Engineer: The target is a DUF2642 domain-containing protein from Bacillota: MPWQEKIRFLIGQPVGISLTNGQGTSGVLCGTSDRKVLVIEYMYQDQFAMKQYDFYMIQDINGFPPCHNQQPLY

The starting nanobody, numbered sequentially, is: EVQLVESGGGLVQPGGSLRLSCAASGYDFSRNANGWYRQAPGKGREFVAAIFGDGDTYYADSVKGRFTISRDNSKNTVYLQMNSLRAEDTAVYYCAAYIARRGLVAYWGQGTQVTVSS

This is the structural model for those sequences.
């Protein structure tokens, strides 16, 4: 899966994830465990969740436009 | 504006313990989430632990049962208690803040070195 090679460069970074069912999600990539990708996602009302996506559910993973964690994009 | 300052790293023998601290400022600490990552020489960055505002915690398999993440909202500080340390835990440890503004963004500290050696 071509996106698997990108993971180690995206750990701890905001990512967009396209799923094979045509849906998308976004969050901060934590890594992989037991053939699942782990992502911290913001839900609502100040609630966060660790989401897990099986490898087969993932079409692609992409970083957002380049920026430093301490400086916003223009 | 957002600042994260790690401390508590050092040299420790295998089987020993260390507690890392991360002083946070510049955001609403209690309404956001925090975590720890580490990076060993020649290796990629690795997730260690996360703690959410509701108190839920998550740990990487490699540290589960040995490390404990916690936070003190009155001090705007997140902690990582590391017990039963192994040589494989040698790394620079980075504090992270997960802040939801216009999307979820992660902020990083400068890191603190932990060296486990006999």
């Amino acid at each position: 899966m071509p996106w698997q090679e990108k993971i180690r460069f995206l750990i701890g970074q905001p990512v967009g994830i396209s799923l094979t069912n045509g849906q998308g999600t976004s969050g901060v990539l934590c890594g992989t465990s037991d053939r699942k990708v782990l992502v911290i996602e913001y839900m609502y009302q100040d609630q966060f969740a660790m989401k897990q996506y099986d490898f087969y559910m993932i079409q692609d993973i992409n970083g957002f436009p380049p920026c430093h964690n301490q400086q916003p994009l223009y | 504006e957002v600042q994260l300052v790690e401390s508590g790293g050092g040299l420790v023998q295998p089987g020993g313990s260390l507690r890392l601290s991360c002083a946070a400022s510049g955001y609403d600490f209690s309404r956001n989430a925090n975590g720890w990552y580490r990076q060993a020489p020649g290796k990629g960055r690795e997730f260690v632990a996360a703690i959410f505002g509701d108190g839920d915690t998550y740990y990487a398999d490699s540290v589960k049962g040995r490390f404990t993440i916690s936070r003190d909202n009155s001090k705007n500080t997140v902690y990582l208690q590391m017990n039963s340390l192994r040589a494989e835990d040698t790394a620079v440890y980075y504090c992270a803040a997960y802040i939801a503004r216009r999307g979820l963004v992660a902020y990083w500290g400068q890191g603190t070195q932990v060296t486990v050696s006999s």

Analyst: Every structure and effect here comes from computational prediction, with nothing measured.

Engineer: What does valine in place of Ala106, in the binder's CDR3, do?

Analyst: It is predicted to stabilize the complex greatly. Alanine touches only the target's Val28, while valine also reaches Pro14, probably filling out a nonpolar patch. This mutant becomes the incumbent.

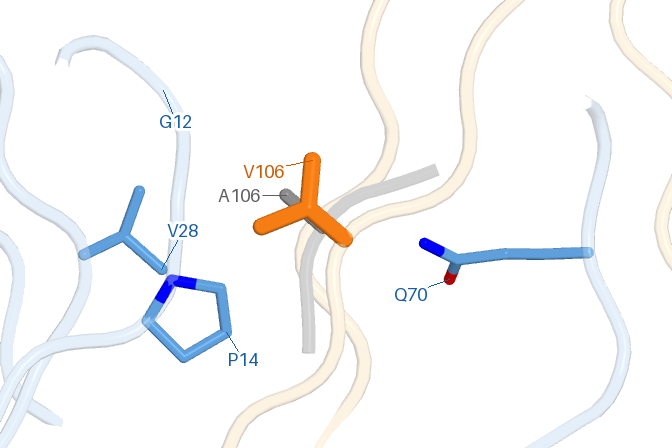
Valine (orange) in place of Ala106 (gray), with the target's Pro14 and Val28 in blue. In every panel, a dashed line is a polar contact in that particular model; the text counts only contacts that most of the models share.

Engineer: And phenylalanine in place of Leu104, with leucine in place of Val105, both in CDR3?

Analyst: The pair is predicted to destabilize the complex sharply. Phenylalanine keeps leucine's contacts with the target's Val28, Ile40 and Phe48 and adds Gly27, Glu41 and Tyr42, while position 105 makes no lasting contact either way. The contacts don't explain the loss, and the incumbent stays.

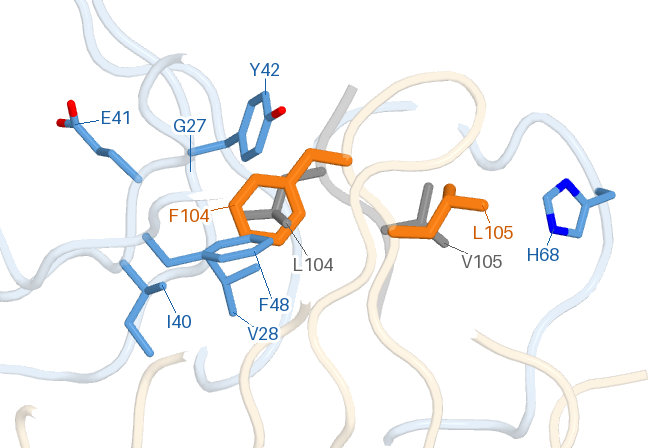
Phenylalanine in place of Leu104 and leucine in place of Val105, near the target's Val28, Ile40 and Phe48.

Engineer: What about threonine in place of Gly53 in CDR2, plus tyrosine in place of Ala100 in CDR3?

Analyst: Together they are predicted to stabilize the complex, and both carry forward. Where glycine had no stable contact, threonine hydrogen-bonds to the backbone of the target's Asp46 and rests against Asp46 and Phe48. Tyrosine meets the target's Tyr42, as alanine did. The new bond may help, but neither mutation is tested alone.

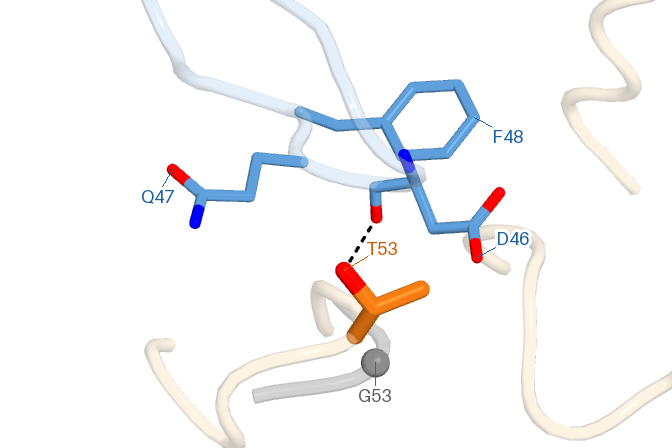
Threonine in place of Gly53, beside the target's Asp46 and Phe48.

Engineer: In CDR1, threonine in place of Asp28 and lysine in place of Arg31?

Analyst: Predicted stability is essentially unchanged, so neither is kept. The binder's position 28 stays clear of the target. Lysine still touches the target's Asp46 but lacks arginine's salt bridge, which suggests that bridge contributes little.

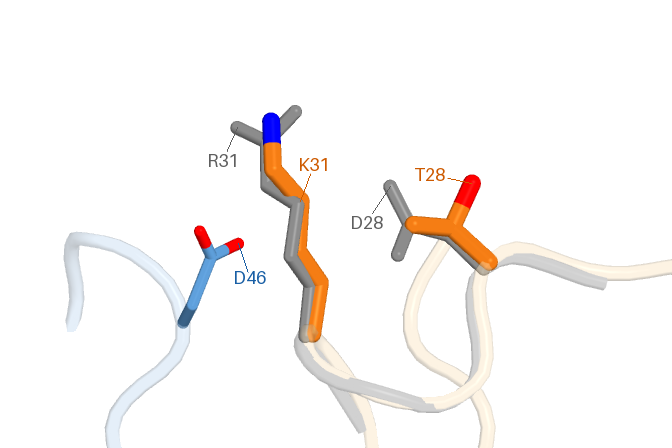
Threonine in place of Asp28 and lysine in place of Arg31, with the target's Asp46.

Engineer: Tryptophan in place of Phe52 in CDR2, and tyrosine in place of Leu104?

Analyst: These are predicted to destabilize the complex severely, leaving no reliable pose. In the incumbent, Phe52 lies against the target's Ile40, Phe48, Ala49 and Met50, and Leu104 also touches Phe48. Either larger side chain might crowd that surface.

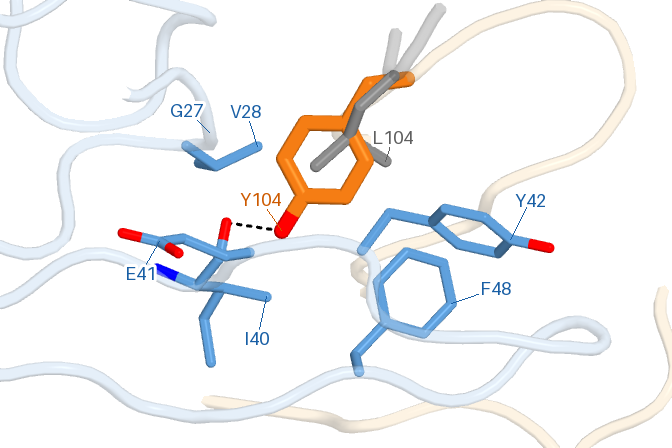
Tyrosine in place of Leu104, near the target's Val28, Ile40 and Phe48.

Engineer: Suppose we have valine in place of CDR2's Tyr58 and alanine in place of CDR3's Tyr98?

Analyst: That is predicted to destabilize the complex heavily. Valine keeps the target's Met50 but loses Leu38. Tyr98 covered the target's Val28 and Ile40, whereas alanine only grazes Val28 and Phe48. The binder's Thr53 also leaves Phe48. Lost nonpolar packing is a likely cause.

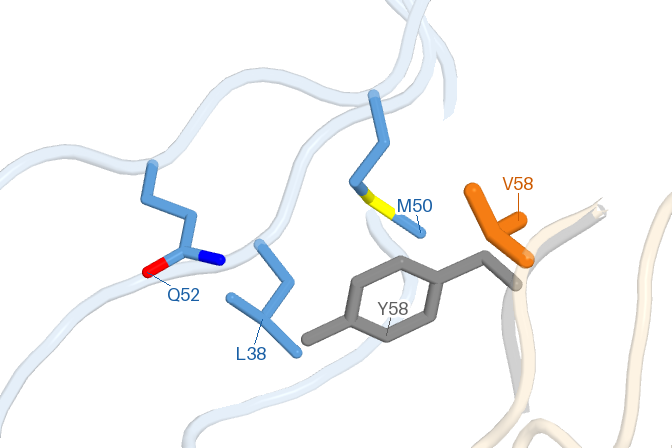
Valine in place of Tyr58, with the target's Leu38 and Met50.

Engineer: Phenylalanine in place of Ala33, in CDR1?

Analyst: This alone is predicted to destabilize the complex strongly. The ring adds the target's Ile40 to alanine's Phe48 contact, but despite gains elsewhere, the binder's Phe52 loses Met50, Thr53 loses Phe48 and Tyr98 loses Ile40. Its bulk seems to displace its neighbors.

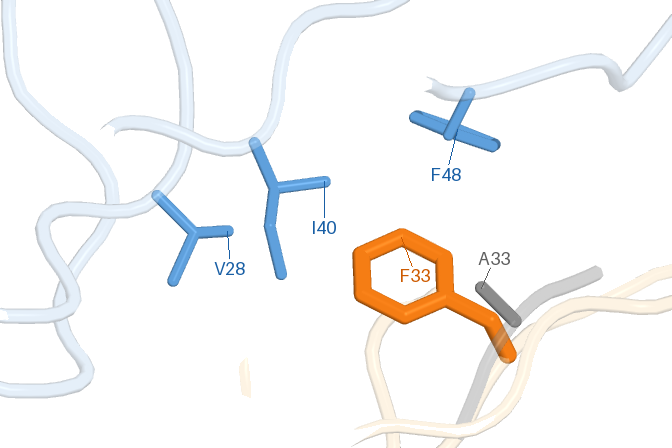
Phenylalanine in place of Ala33, by the target's Ile40 and Phe48.

Engineer: How about lysine in place of Arg31, alanine in place of Asn32 and arginine in place of Tyr100?

Analyst: The trio is predicted to stabilize the complex and becomes the incumbent. Lysine touches the target's Asp46 without the salt bridge, position 32 still just brushes Phe48, and arginine takes over the Tyr42 contact. The binder's Val106 regains Pro14. Arginine can lie favorably against aromatic rings, but the contacts single out no cause.

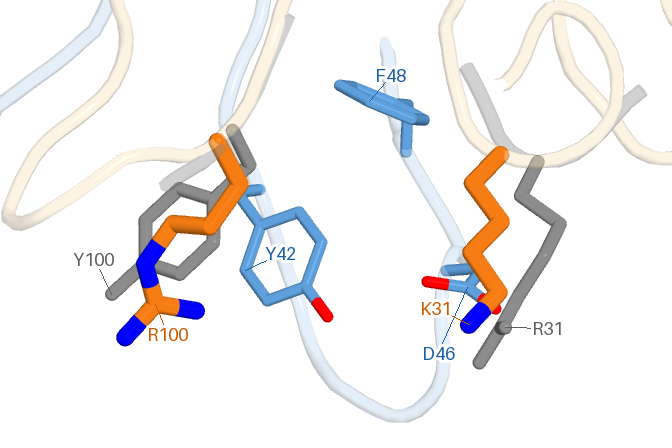
Lysine in place of Arg31 and arginine in place of Tyr100, with the target's Asp46 and Tyr42.

Engineer: Within CDR3, lysine in place of Tyr98, methionine in place of Arg102 and tryptophan in place of Val106?

Analyst: They are predicted to destabilize the complex drastically, and the pose becomes uncertain. Arg102 had no persistent contact, but Tyr98 and Val106 covered the target's Val28, Ile40 and Pro14 between them. Charge or extra bulk may suit that patch poorly.

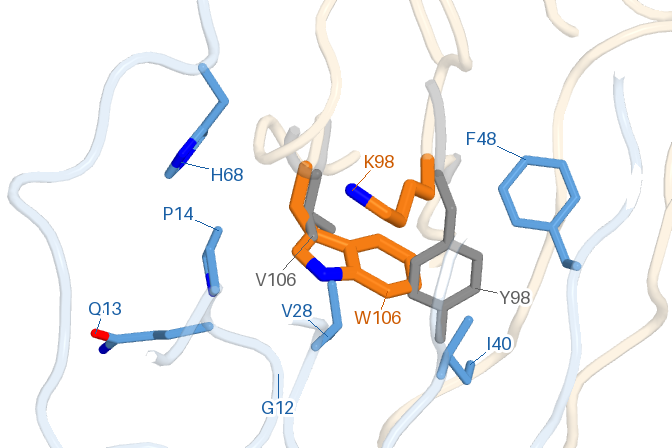
Lysine in place of Tyr98 and tryptophan in place of Val106, overlaid on the incumbent's pose near the target's Pro14, Val28 and Ile40.

Engineer: Arginine in place of Thr53, tryptophan in place of Tyr58 and phenylalanine in place of Leu104?

Analyst: The combination is predicted to destabilize the complex. Arginine hydrogen-bonds to the target's backbone at Gln45 as well as Asp46, but gives up Phe48. Tryptophan adds the target's Gln52 to Met50, and phenylalanine adds Gly27 and Glu41. Touching more residues is no guarantee of a better fit, and the cause is unclear.

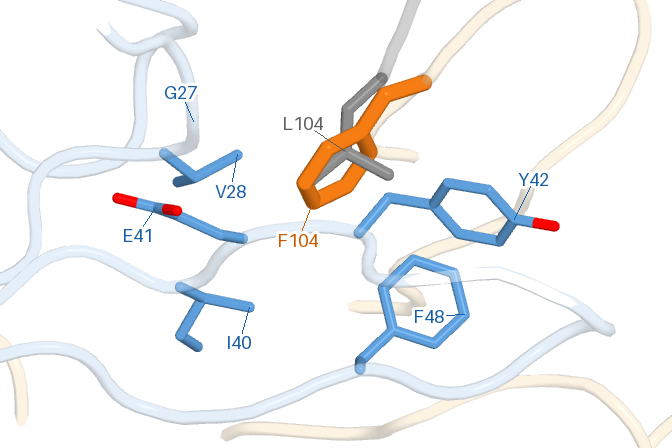
Phenylalanine in place of Leu104, among the target's Val28, Ile40 and Phe48.

Engineer: Asparagine in place of Lys31, glutamate in place of Tyr98 and threonine in place of Val106?

Analyst: This mutant is predicted to destabilize the complex greatly, with no dependable pose. Lys31 touched the target's Asp46, while the other two replacements bring polar groups to its nonpolar Pro14, Val28 and Ile40. Shedding water there could be costly.

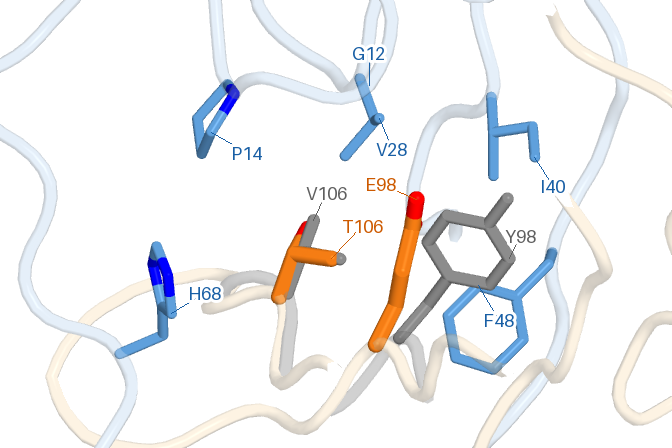
Glutamate in place of Tyr98 and threonine in place of Val106, overlaid on the incumbent's pose near the target's Pro14, Val28 and Ile40.

Engineer: Isoleucine in place of Ala33, serine in place of Thr53 and phenylalanine in place of Leu104?

Analyst: Again the mutations are predicted to destabilize the complex sharply. Isoleucine adds the target's Ile40 and phenylalanine adds Gly27, but serine keeps neither threonine's hydrogen bond nor its packing. The binder's Lys31 loses Asp46, and in its framework Arg45 loses a hydrogen bond to Ile11's backbone and Phe47 loses Met50. Crowding may contribute.

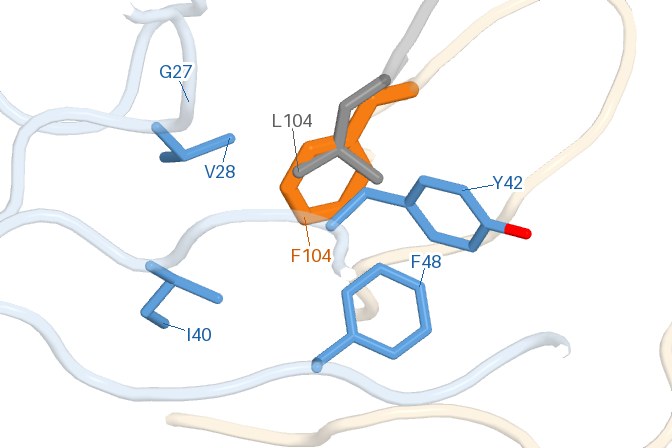
Phenylalanine in place of Leu104, beside the target's Gly27, Val28, Ile40 and Phe48.

Engineer: Just glutamate in place of Val106?

Analyst: One mutation is enough: it is predicted to destabilize the complex strongly. Glutamate keeps the target's Val28 but loses Pro14, and the binder's Leu104 slips off Val28. This site apparently prefers a compact hydrocarbon to a carboxylate.

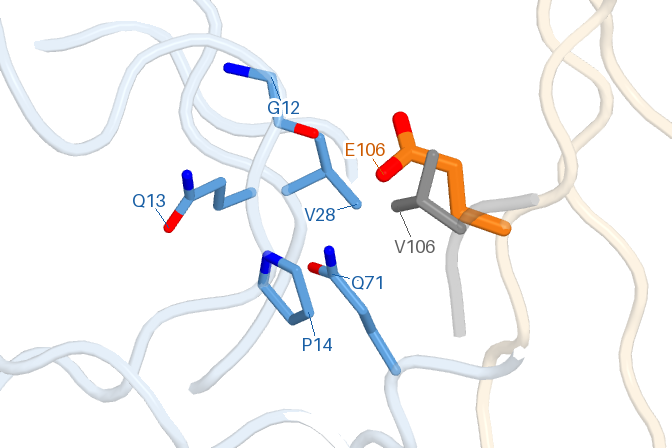
Glutamate in place of Val106, near the target's Pro14 and Val28.

Engineer: Valine in place of Thr53 with lysine in place of Leu104?

Analyst: The two are predicted to destabilize the complex markedly, and the binder shifts. Valine lacks threonine's hydroxyl, loses the bond to the target's Asp46 and only skims Gln47. Lysine holds none of leucine's nonpolar contacts. Either loss could be responsible.

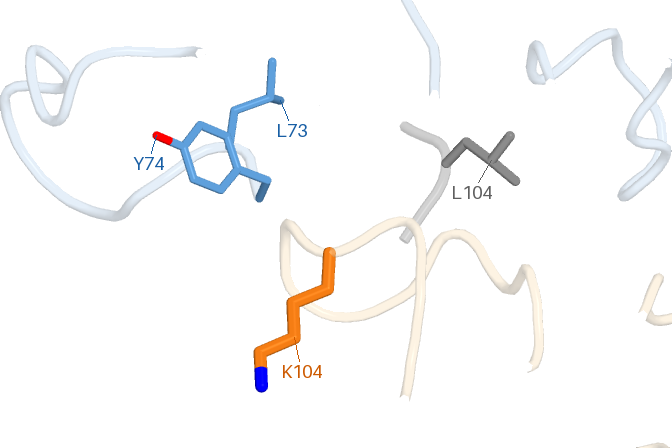
Lysine in place of Leu104, with the incumbent overlaid on the mutant's pose and the target's Leu73 and Tyr74 drawn.

Engineer: Histidine in place of Tyr58?

Analyst: It makes no appreciable difference to predicted stability, so tyrosine stays. Both rings rest on the target's Met50, and the smaller one seems sufficient.

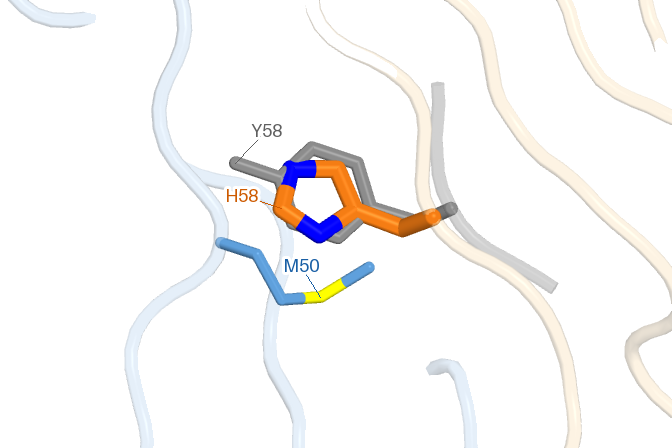
Histidine in place of Tyr58, against the target's Met50.

Engineer: Serine in place of Lys31?

Analyst: The complex is predicted to be about as stable, and the incumbent stands. Serine still touches the target's Asp46, so positive charge looks dispensable here.

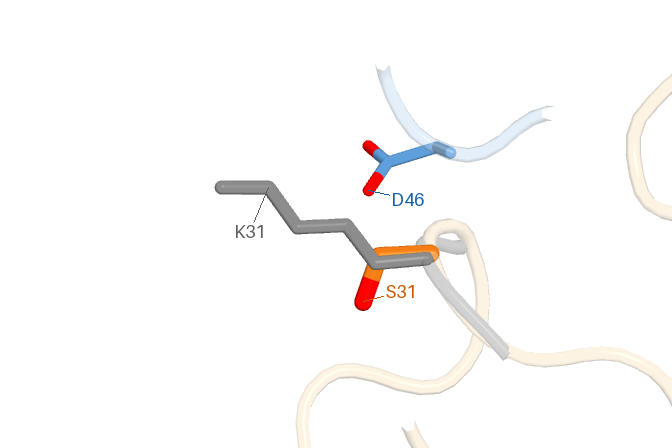
Serine in place of Lys31, next to the target's Asp46.

Engineer: Tyrosine in place of Ala33?

Analyst: It is predicted to destabilize the complex severely. Tyrosine reaches the target's Ile40 as well as Phe48, but the pose moves, and the binder's Lys31 loses Asp46, Phe52 loses Met50 and Thr53 loses Phe48. As with phenylalanine, there appears to be too little room.

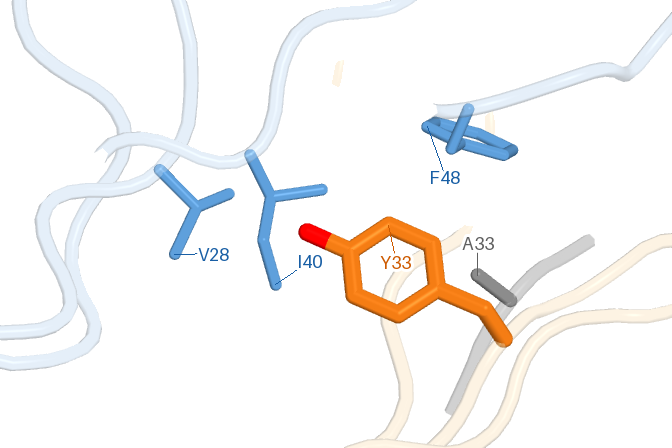
Tyrosine in place of Ala33, by the target's Ile40 and Phe48.

Engineer: Which design comes out best?

Analyst: The incumbent, with Lys31, Ala32, Thr53, Arg100 and Val106. Its modelled interface is confident, and its complex is predicted to be far more stable than the starting one: EVQLVESGGGLVQPGGSLRLSCAASGYDFSKAANGWYRQAPGKGREFVAAIFTDGDTYYADSVKGRFTISRDNSKNTVYLQMNSLRAEDTAVYYCAAYIRRRGLVVYWGQGTQVTVSS

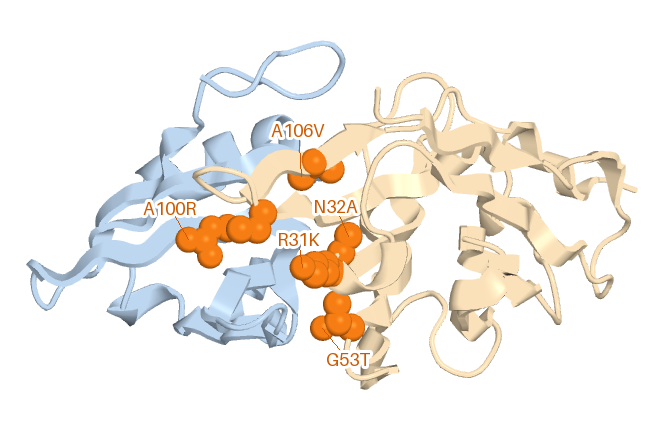
The final complex, with the target pale blue, the binder pale orange and the changed side chains as orange spheres.

Engineer: So what does this target want from a binder?

Analyst: The predictions favor closely fitted, largely nonpolar side chains over its strands: the binder's Val106 on Pro14 and Val28, Tyr98 and Leu104 on Val28 and Ile40, and Phe52 on Ile40 and Phe48 through Met50. They also favor a small residue at binder position 33, and designs with Thr53 bonding to the target's Asp46 backbone and Arg100 against its Tyr42. The binder's framework residues Tyr37, Arg45, Phe47, Asp61 and Trp108 make contacts too, but are untested. Position 31 tolerates arginine, lysine or serine, and 58 tyrosine or histidine.

The predictions argue against bulk at binder position 33 and negative charge at 106. Replacing Phe52, Tyr98 or Leu104 also looks risky, though those mutations only appear in combinations.